Substitutions in a minibinder against a Nostoc pentapeptide repeat protein

The target was a pentapeptide repeat-containing protein from Nostoc sp., or possibly one domain of it.

Target sequence: MTVEELLQRYAAGERDFSGVDLSGANLSGANLSGINLTNADLSSTDLTGSDLTGSDLSGSNFMYSKLRGVRLIGCKFNGTNLLEVEWRTTDFTDVNLSGAINFYSGLLENVLLCNTTMPDSNVITEETYWET

Starting binder sequence: SQAEYVRKKIKNIFEDFDIYLEYAKELNILEEVAHPVAEIEKIKAKFDEEDAKFGGKESGLEKYQEVFKELAKYFKELFLLVSRASRAAVKAAQ

Structure prediction before any mutation:
Amino acid sequence: MTVEELLQRYAAGERDFSGVDLSGANLSGANLSGINLTNADLSSTDLTGSDLTGSDLSGSNFMYSKLRGVRLIGCKFNGTNLLEVEWRTTDFTDVNLSGAINFYSGLLENVLLCNTTMPDSNVITEETYWET
Amino acid sequence: SQAEYVRKKIKNIFEDFDIYLEYAKELNILEEVAHPVAEIEKIKAKFDEEDAKFGGKESGLEKYQEVFKELAKYFKELFLLVSRASRAAVKAAQ
């Protein structure tokens, strides 16, 4: 699926994009709030500054993606592959990462954790800034 | 080189600053973030001046390190202010 097709269908109100191949796509700055990307291939994508608020990312592949400054509140990460994701300057406040795979392999630079459920289901409740 | 590494980290923060300044505008909190924004803009002007002199050469390392240290401080302030406001906005919409 092309980026242009995705954005046109999303703007038309479509939200179910489960299983789509968007590998290598440039989606920087895109508004994709509430999108269903379950079991999608988002490997090597650029999602810098995009809005994924309330999205279902379960079972998707984000391997080698850029997720700098992405909005993630309400996202579902169960079975999501995050191998070597670039997280620079990402706010994980109120984010549930339970069941995410390979989260710690990524670049975690200047990130905020607050009421964040980690991949092992442990909750970091206090506002915590990770500089590196 | 070390100087080019630090210079790149500075440029990365300026990219992230552009993202978070846009978020601050969307959240209507420009008054609340005015101080770190003003300091970052002063640092950007200073960086542009120093970078024109050194161009990433190792002789500029100490100056790049000073810029980075100060920039990281104010960017952290901006980032935290925007993050707290974003959290409040999401709660209000629920």

All structures and binding effects here were computed rather than measured, so they may be mistaken.

Step 1. Here's what R7S did to the binder: it left predicted affinity about the same. Position 7 sat in the binder's first helix, and neither the long, charged arginine nor the small serine kept in touch with the target. There was apparently little to gain or lose, and the starting sequence remained the working design.

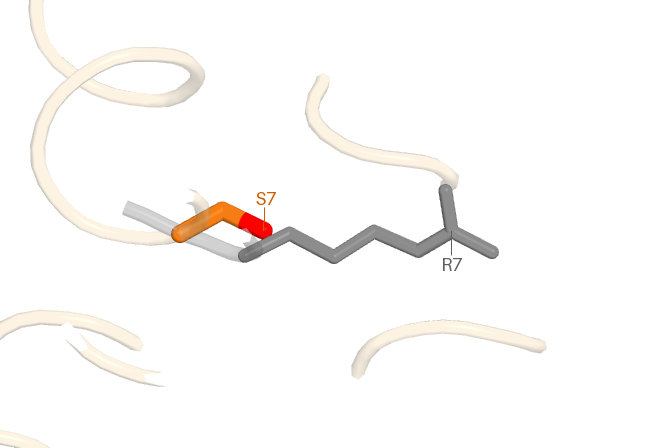
Close-up of R7S, with no target residue near enough to draw; in these views the old side chain is gray, the new one orange and target residues blue. Each close-up shows one of several predicted models, with close polar atoms joined by dashes; a bond that most other predictions lack is treated as absent in the text.

Step 2. For E15Y, the predicted effect on binding was unfavorable. The glutamate, also in the first helix, had formed a salt bridge with the target's R68. Tyrosine lay against the target's T48 and R68, but had no negative charge to offer. The added surface contact probably could not repay the lost charge pairing, and we kept E15.

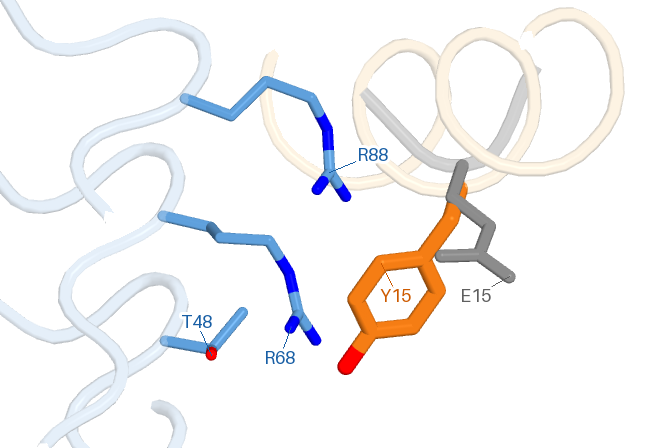
E15Y with target residues T48, R68 and R88.

Step 3. S83W yielded a binder predicted to grip the target far less firmly than the working design. The small serine in the third helix had rested against the target's D91. Tryptophan reached both D91 and R71, while the binder's V90 lost contact with the target's I73. That suggested the bulky ring was propping the helix away from the surface. Serine stayed.

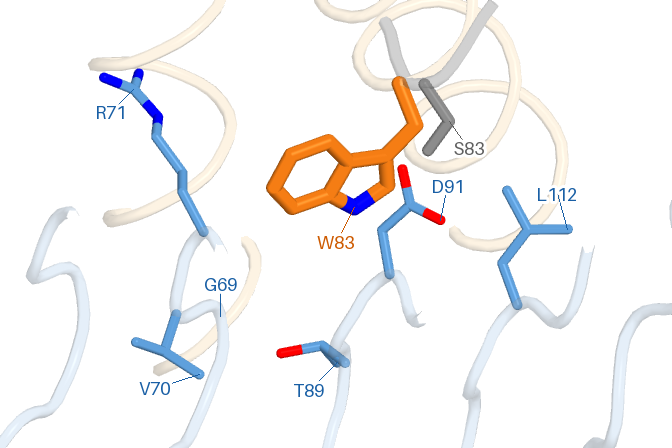
S83W with target residues including R71, T89, D91 and L112.

Step 4. Y23V lowered predicted affinity. From the first helix, the tyrosine had hydrogen-bonded to the backbone of the target's G49 and G69 and leaned against its R71. Glycines leave a loop's backbone accessible to a long side chain with a polar tip. Valine, short and unable to make those bonds, only grazed R71, which likely explained the loss. We kept Y23.

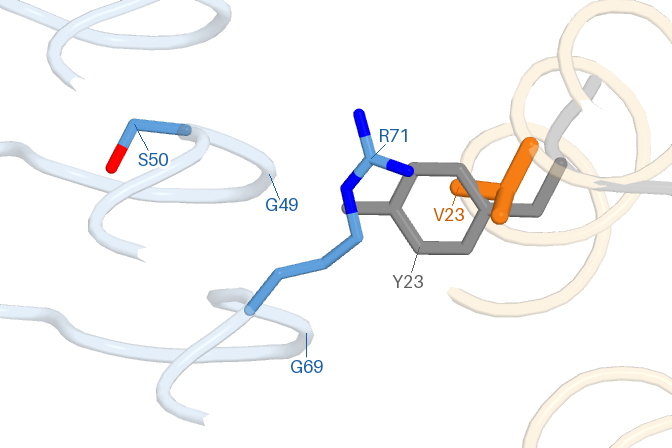
Y23V with target residues G49, S50, G69 and R71.

Step 5. The pair K9Y+R84H came out as unfavorable for predicted binding. In the first helix, K9 had only brushed the target's E109, whereas tyrosine rested against it and hydrogen-bonded to E109 and N110. In the third helix, histidine traded R84's salt bridge with the target's E127 for a hydrogen bond and close contact. Losing that charge pair may have outweighed the new bonds, but the two effects could not be separated. Neither was kept.

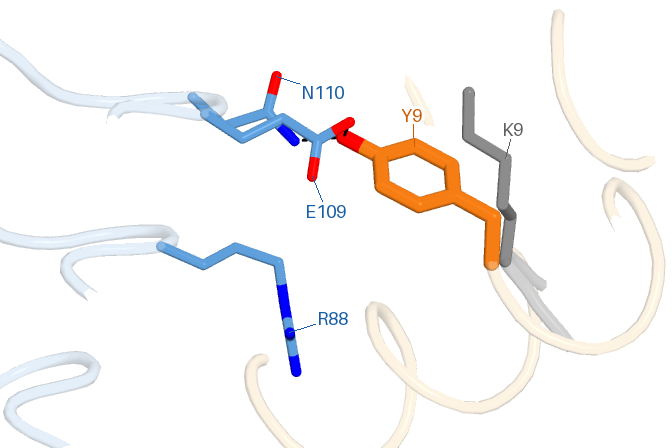
K9Y with target residues R88, E109 and N110.

Step 6. With E15A+F79K, the modelled grip was weaker than the working design's. Alanine gave up the salt bridge to the target's R68. F79, in the third helix, had covered a broad patch of the target: T89, T90, D91, V111, L112 and Y129. Lysine kept only Y129 and added a hydrogen bond to the backbone of N110, and the binder's F75 came away from T89. Either the lost charge or the lost aromatic cover could have been responsible. We dropped both substitutions.

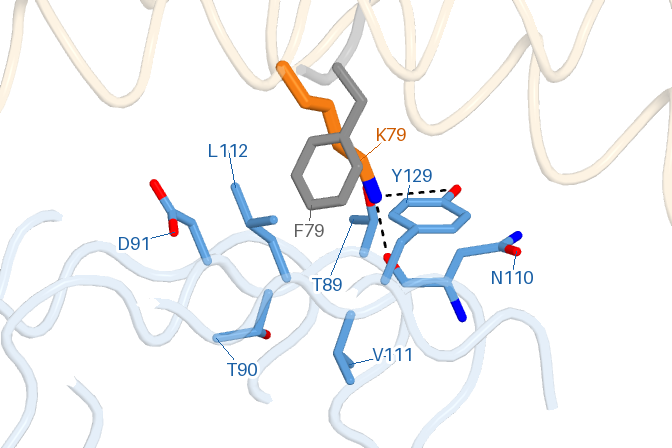
F79K with target residues including T89, N110, V111, L112 and Y129.

Step 7. Here's what S86N did: it raised predicted affinity. The serine, in the third helix, had made no lasting contact, and the slightly longer asparagine just reached the target's R71 and I73. Next door, the binder's R87 gained close contact and a salt bridge with the target's D94. The benefit may therefore have been partly indirect, through how this end of the helix settled. S86N entered the working design.

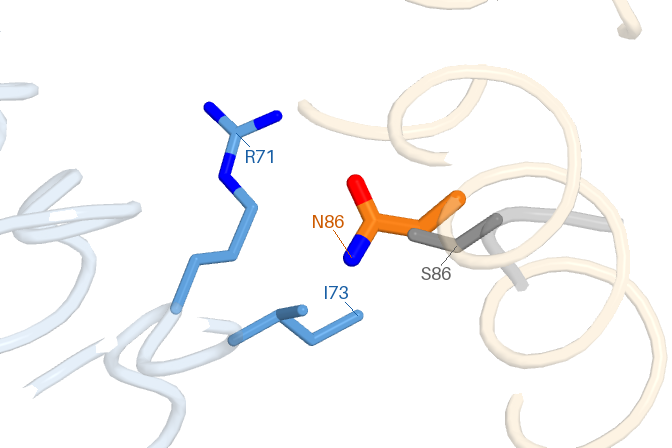
S86N with target residues R71 and I73.

Step 8. For E15A+E26P, the prediction for binding was unfavorable. In the working design, E15 paired with the target's R68 and R88, and E26 with its R71. Neither replacement held on to the target, and the binder's D16 and S83 lost hydrogen bonds to the target's T89 and D91, respectively. Proline also lacks the backbone hydrogen that a helix needs, so lost charges, a disturbed first helix or both could have been the cause. The pair was set aside.

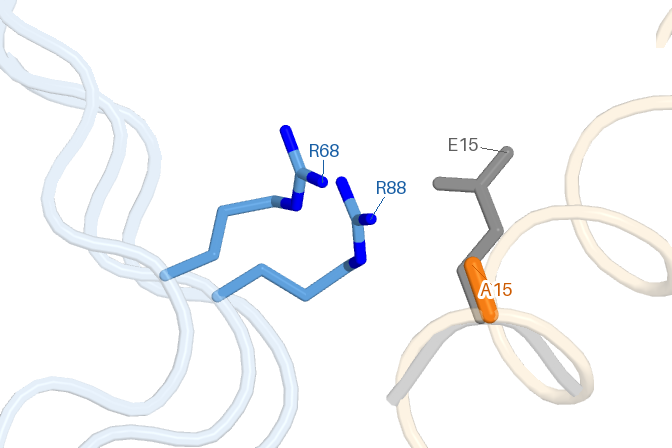
E15A with target residues R68 and R88.

Step 9. D16N+R87Y gave a binder expected to hold the target far less firmly than the working design. D16, in the first helix, had formed salt bridges with the target's R68 and R88 and a hydrogen bond with T89. Asparagine managed only a hydrogen bond to R68 and contact with T89. Tyrosine at 87 still lay against the target's T93 and D94, but without arginine's salt bridge to D94. Removing complementary charges from both helices plausibly explained the drop, though neither substitution was tested alone. Both were discarded.

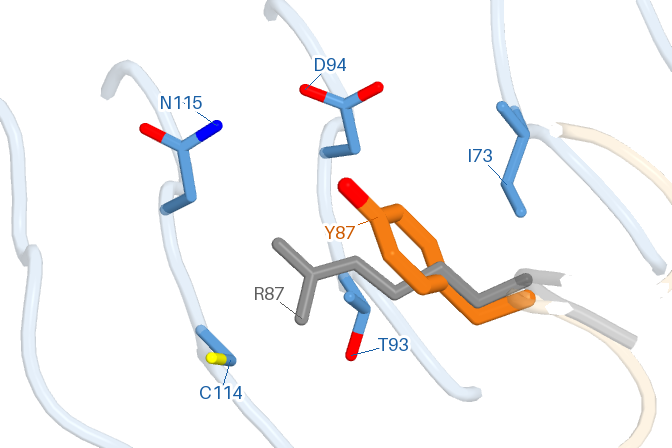
R87Y with target residues including I73, T93 and D94.

Step 10. I19L left predicted affinity roughly where it was. In the first helix, isoleucine had touched the target's T48, and leucine touched G49 and G69 instead. Other contacts were reshuffled: the binder's E15 lost its salt bridge to the target's R68, for example, while D16 gained contact with R88. These similar hydrophobic side chains seemed interchangeable here, and we stayed with I19.

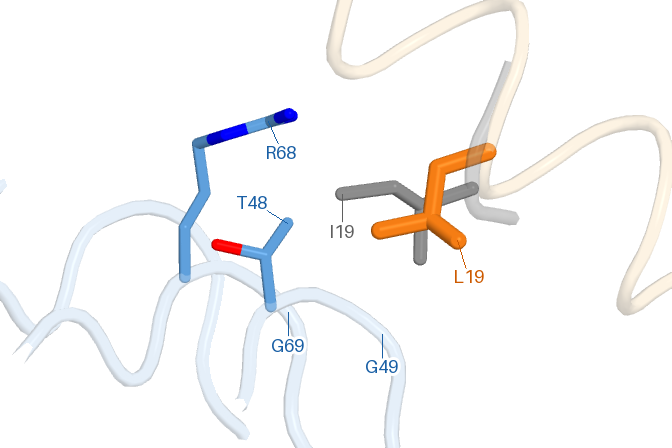
I19L with target residues T48, G49, R68 and G69.

Step 11. The predicted effect of K9L+Y23R on binding was strongly unfavorable. K9 by now formed a salt bridge with the target's E109, and leucine lost that contact. Arginine at 23 kept a hydrogen bond to the backbone of the target's G69, but lost G49 and brought a positive charge close to the target's R71. Repulsion there was a reasonable suspect, and Y23V had already pointed to the tyrosine's value, but K9L may have contributed. Neither went forward.

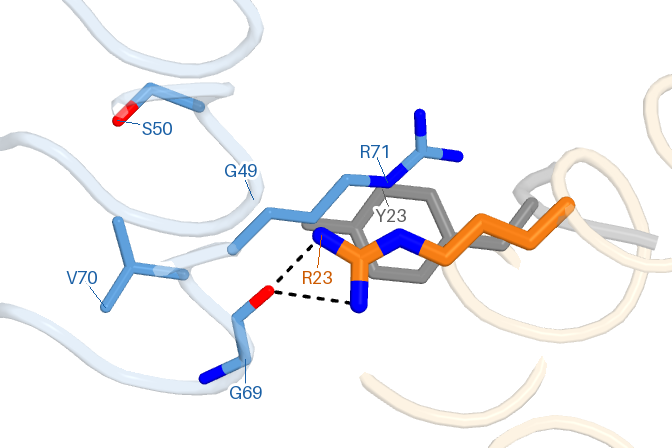
Y23R with target residues including G49, G69 and R71.

Step 12. E4A+H35E yielded a binder predicted to grip more firmly than the working design. Position 4 lay in the first helix and position 35 in the second, and neither engaged the target before or after. The binder's F79 even lost its touch on the target's T90, so the contacts did not explain the gain. An effect on the binder's own fold was conceivable, since alanine suits helices. We carried both forward without knowing which mattered.

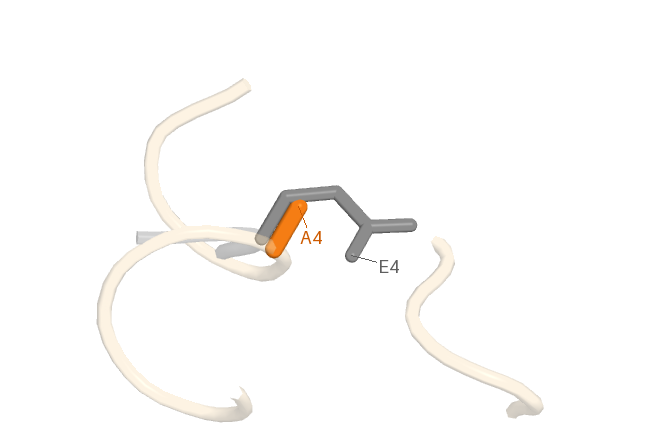
E4A, with no target residue near enough to draw.

Step 13. Here's what S83E did: it sharply lowered predicted affinity. In the working design, the serine hydrogen-bonded to the target's D91 and T93. Glutamate lost those bonds and pressed against D91 and L112, placing its negative charge beside that of D91. Taken with the tryptophan result, this suggested a tight spot suited to a small polar side chain, with like charge an added burden. We kept S83.

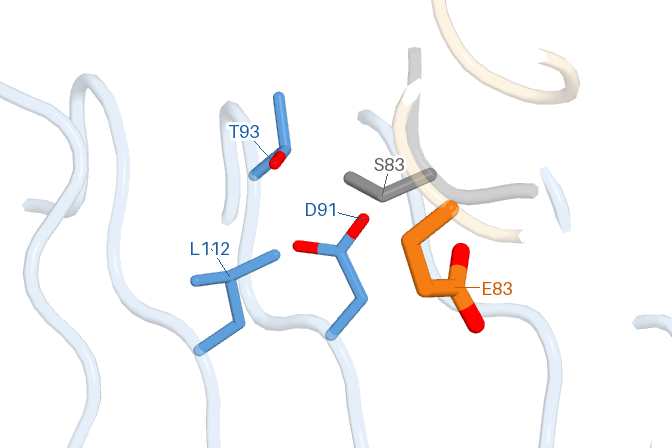
S83E with target residues D91, T93 and L112.

Step 14. For Y20M, the computed effect on binding was favorable. The tyrosine, in the first helix, had touched the target's G69 and T89 and hydrogen-bonded to the backbone of T89. Methionine kept only the contact with T89, while the binder's F79 regained the target's T90. Perhaps the slimmer, flexible side chain let its neighbors fit better, which would have mattered more than the hydrogen bond. Y20M joined the working design.

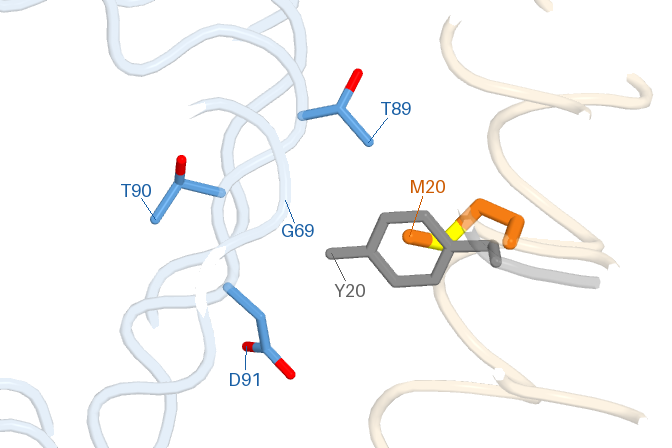
Y20M with target residues G69, T89, T90 and D91.

Step 15. With N12Q, the binder was predicted to grip about as firmly as the working design. The asparagine in the first helix had rested against the target's R88, and glutamine did the same. Lengthening the side chain while keeping its amide apparently changed little, so N12 stayed.

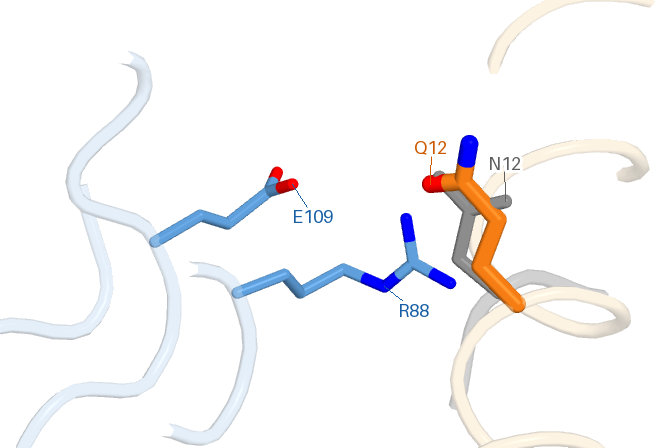
N12Q with target residues R88 and E109.

Step 16. E26G made little difference to predicted affinity. Glycine gave up the salt bridge to the target's R71 and put no contact in its place, so that bridge seemed dispensable. In hindsight, the loss in step 8 more likely came from E15A or from the proline itself. The working design kept E26.

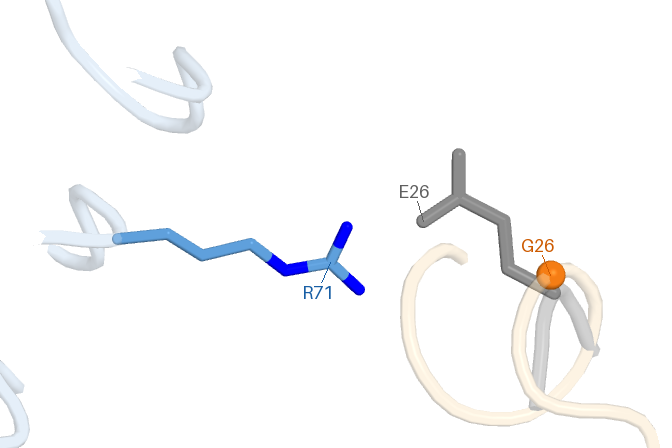
E26G with target residue R71.

Step 17. N12D was essentially neutral for predicted binding. Aspartate stayed against the target's R88 and added a salt bridge to it, but also sat near the target's negatively charged E109. Attraction and repulsion may have cancelled, and we left N12 in place.

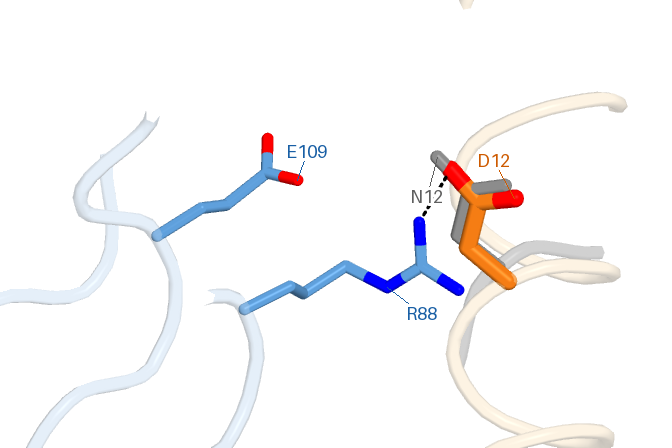
N12D with target residues R88 and E109.

The best design overall was the one reached at step 14, carrying E4A+Y20M+H35E+S86N. It was predicted to bind far better than the starting design, and its interface was modelled with confidence.

Final binder sequence: SQAAYVRKKIKNIFEDFDIMLEYAKELNILEEVAEPVAEIEKIKAKFDEEDAKFGGKESGLEKYQEVFKELAKYFKELFLLVSRANRAAVKAAQ

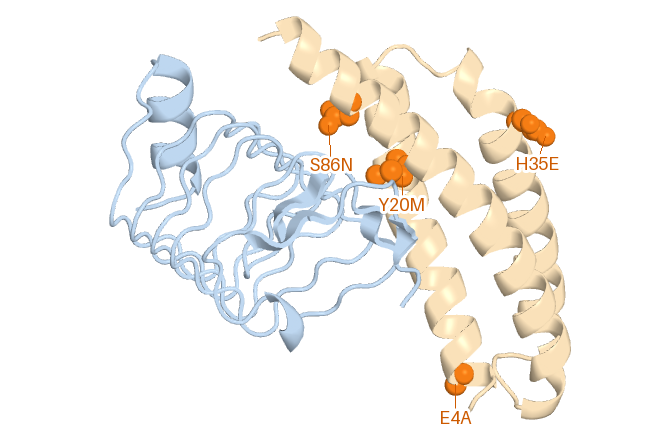
The whole final complex, with the target pale blue, the binder pale orange and the side chains that differ from the start as orange spheres.

So what did this target want from a binder? On the binder's first helix, the predictions favored acidic side chains at 15 and 16, facing the target's R68 and R88, and tyrosine at 23, reaching the backbone of the target's G49 and G69. Methionine was preferred to tyrosine at 20, against the target's T89. Binder positions 7, 12, 19 and 26 tolerated the single substitutions tried.

On the third helix, they favored a small serine at 83, beside the target's D91 and T93, and asparagine at 86. The binder's aromatic F79 covered the patch around the target's V111, L112 and Y129, while its R84 and R87 paired with the target's E127 and D94. The case for those three residues, and for D16, rested on paired substitutions, as did the unexplained gain from E4A+H35E.

The predictions argued against bulk or negative charge at binder position 83, a short or positive side chain at 23, and giving up the charges that faced the target's R68 and R88. More contacts were no guarantee of stronger predicted binding: a new salt bridge beside a like charge brought no clear gain, and one of the gains came with the loss of a hydrogen bond.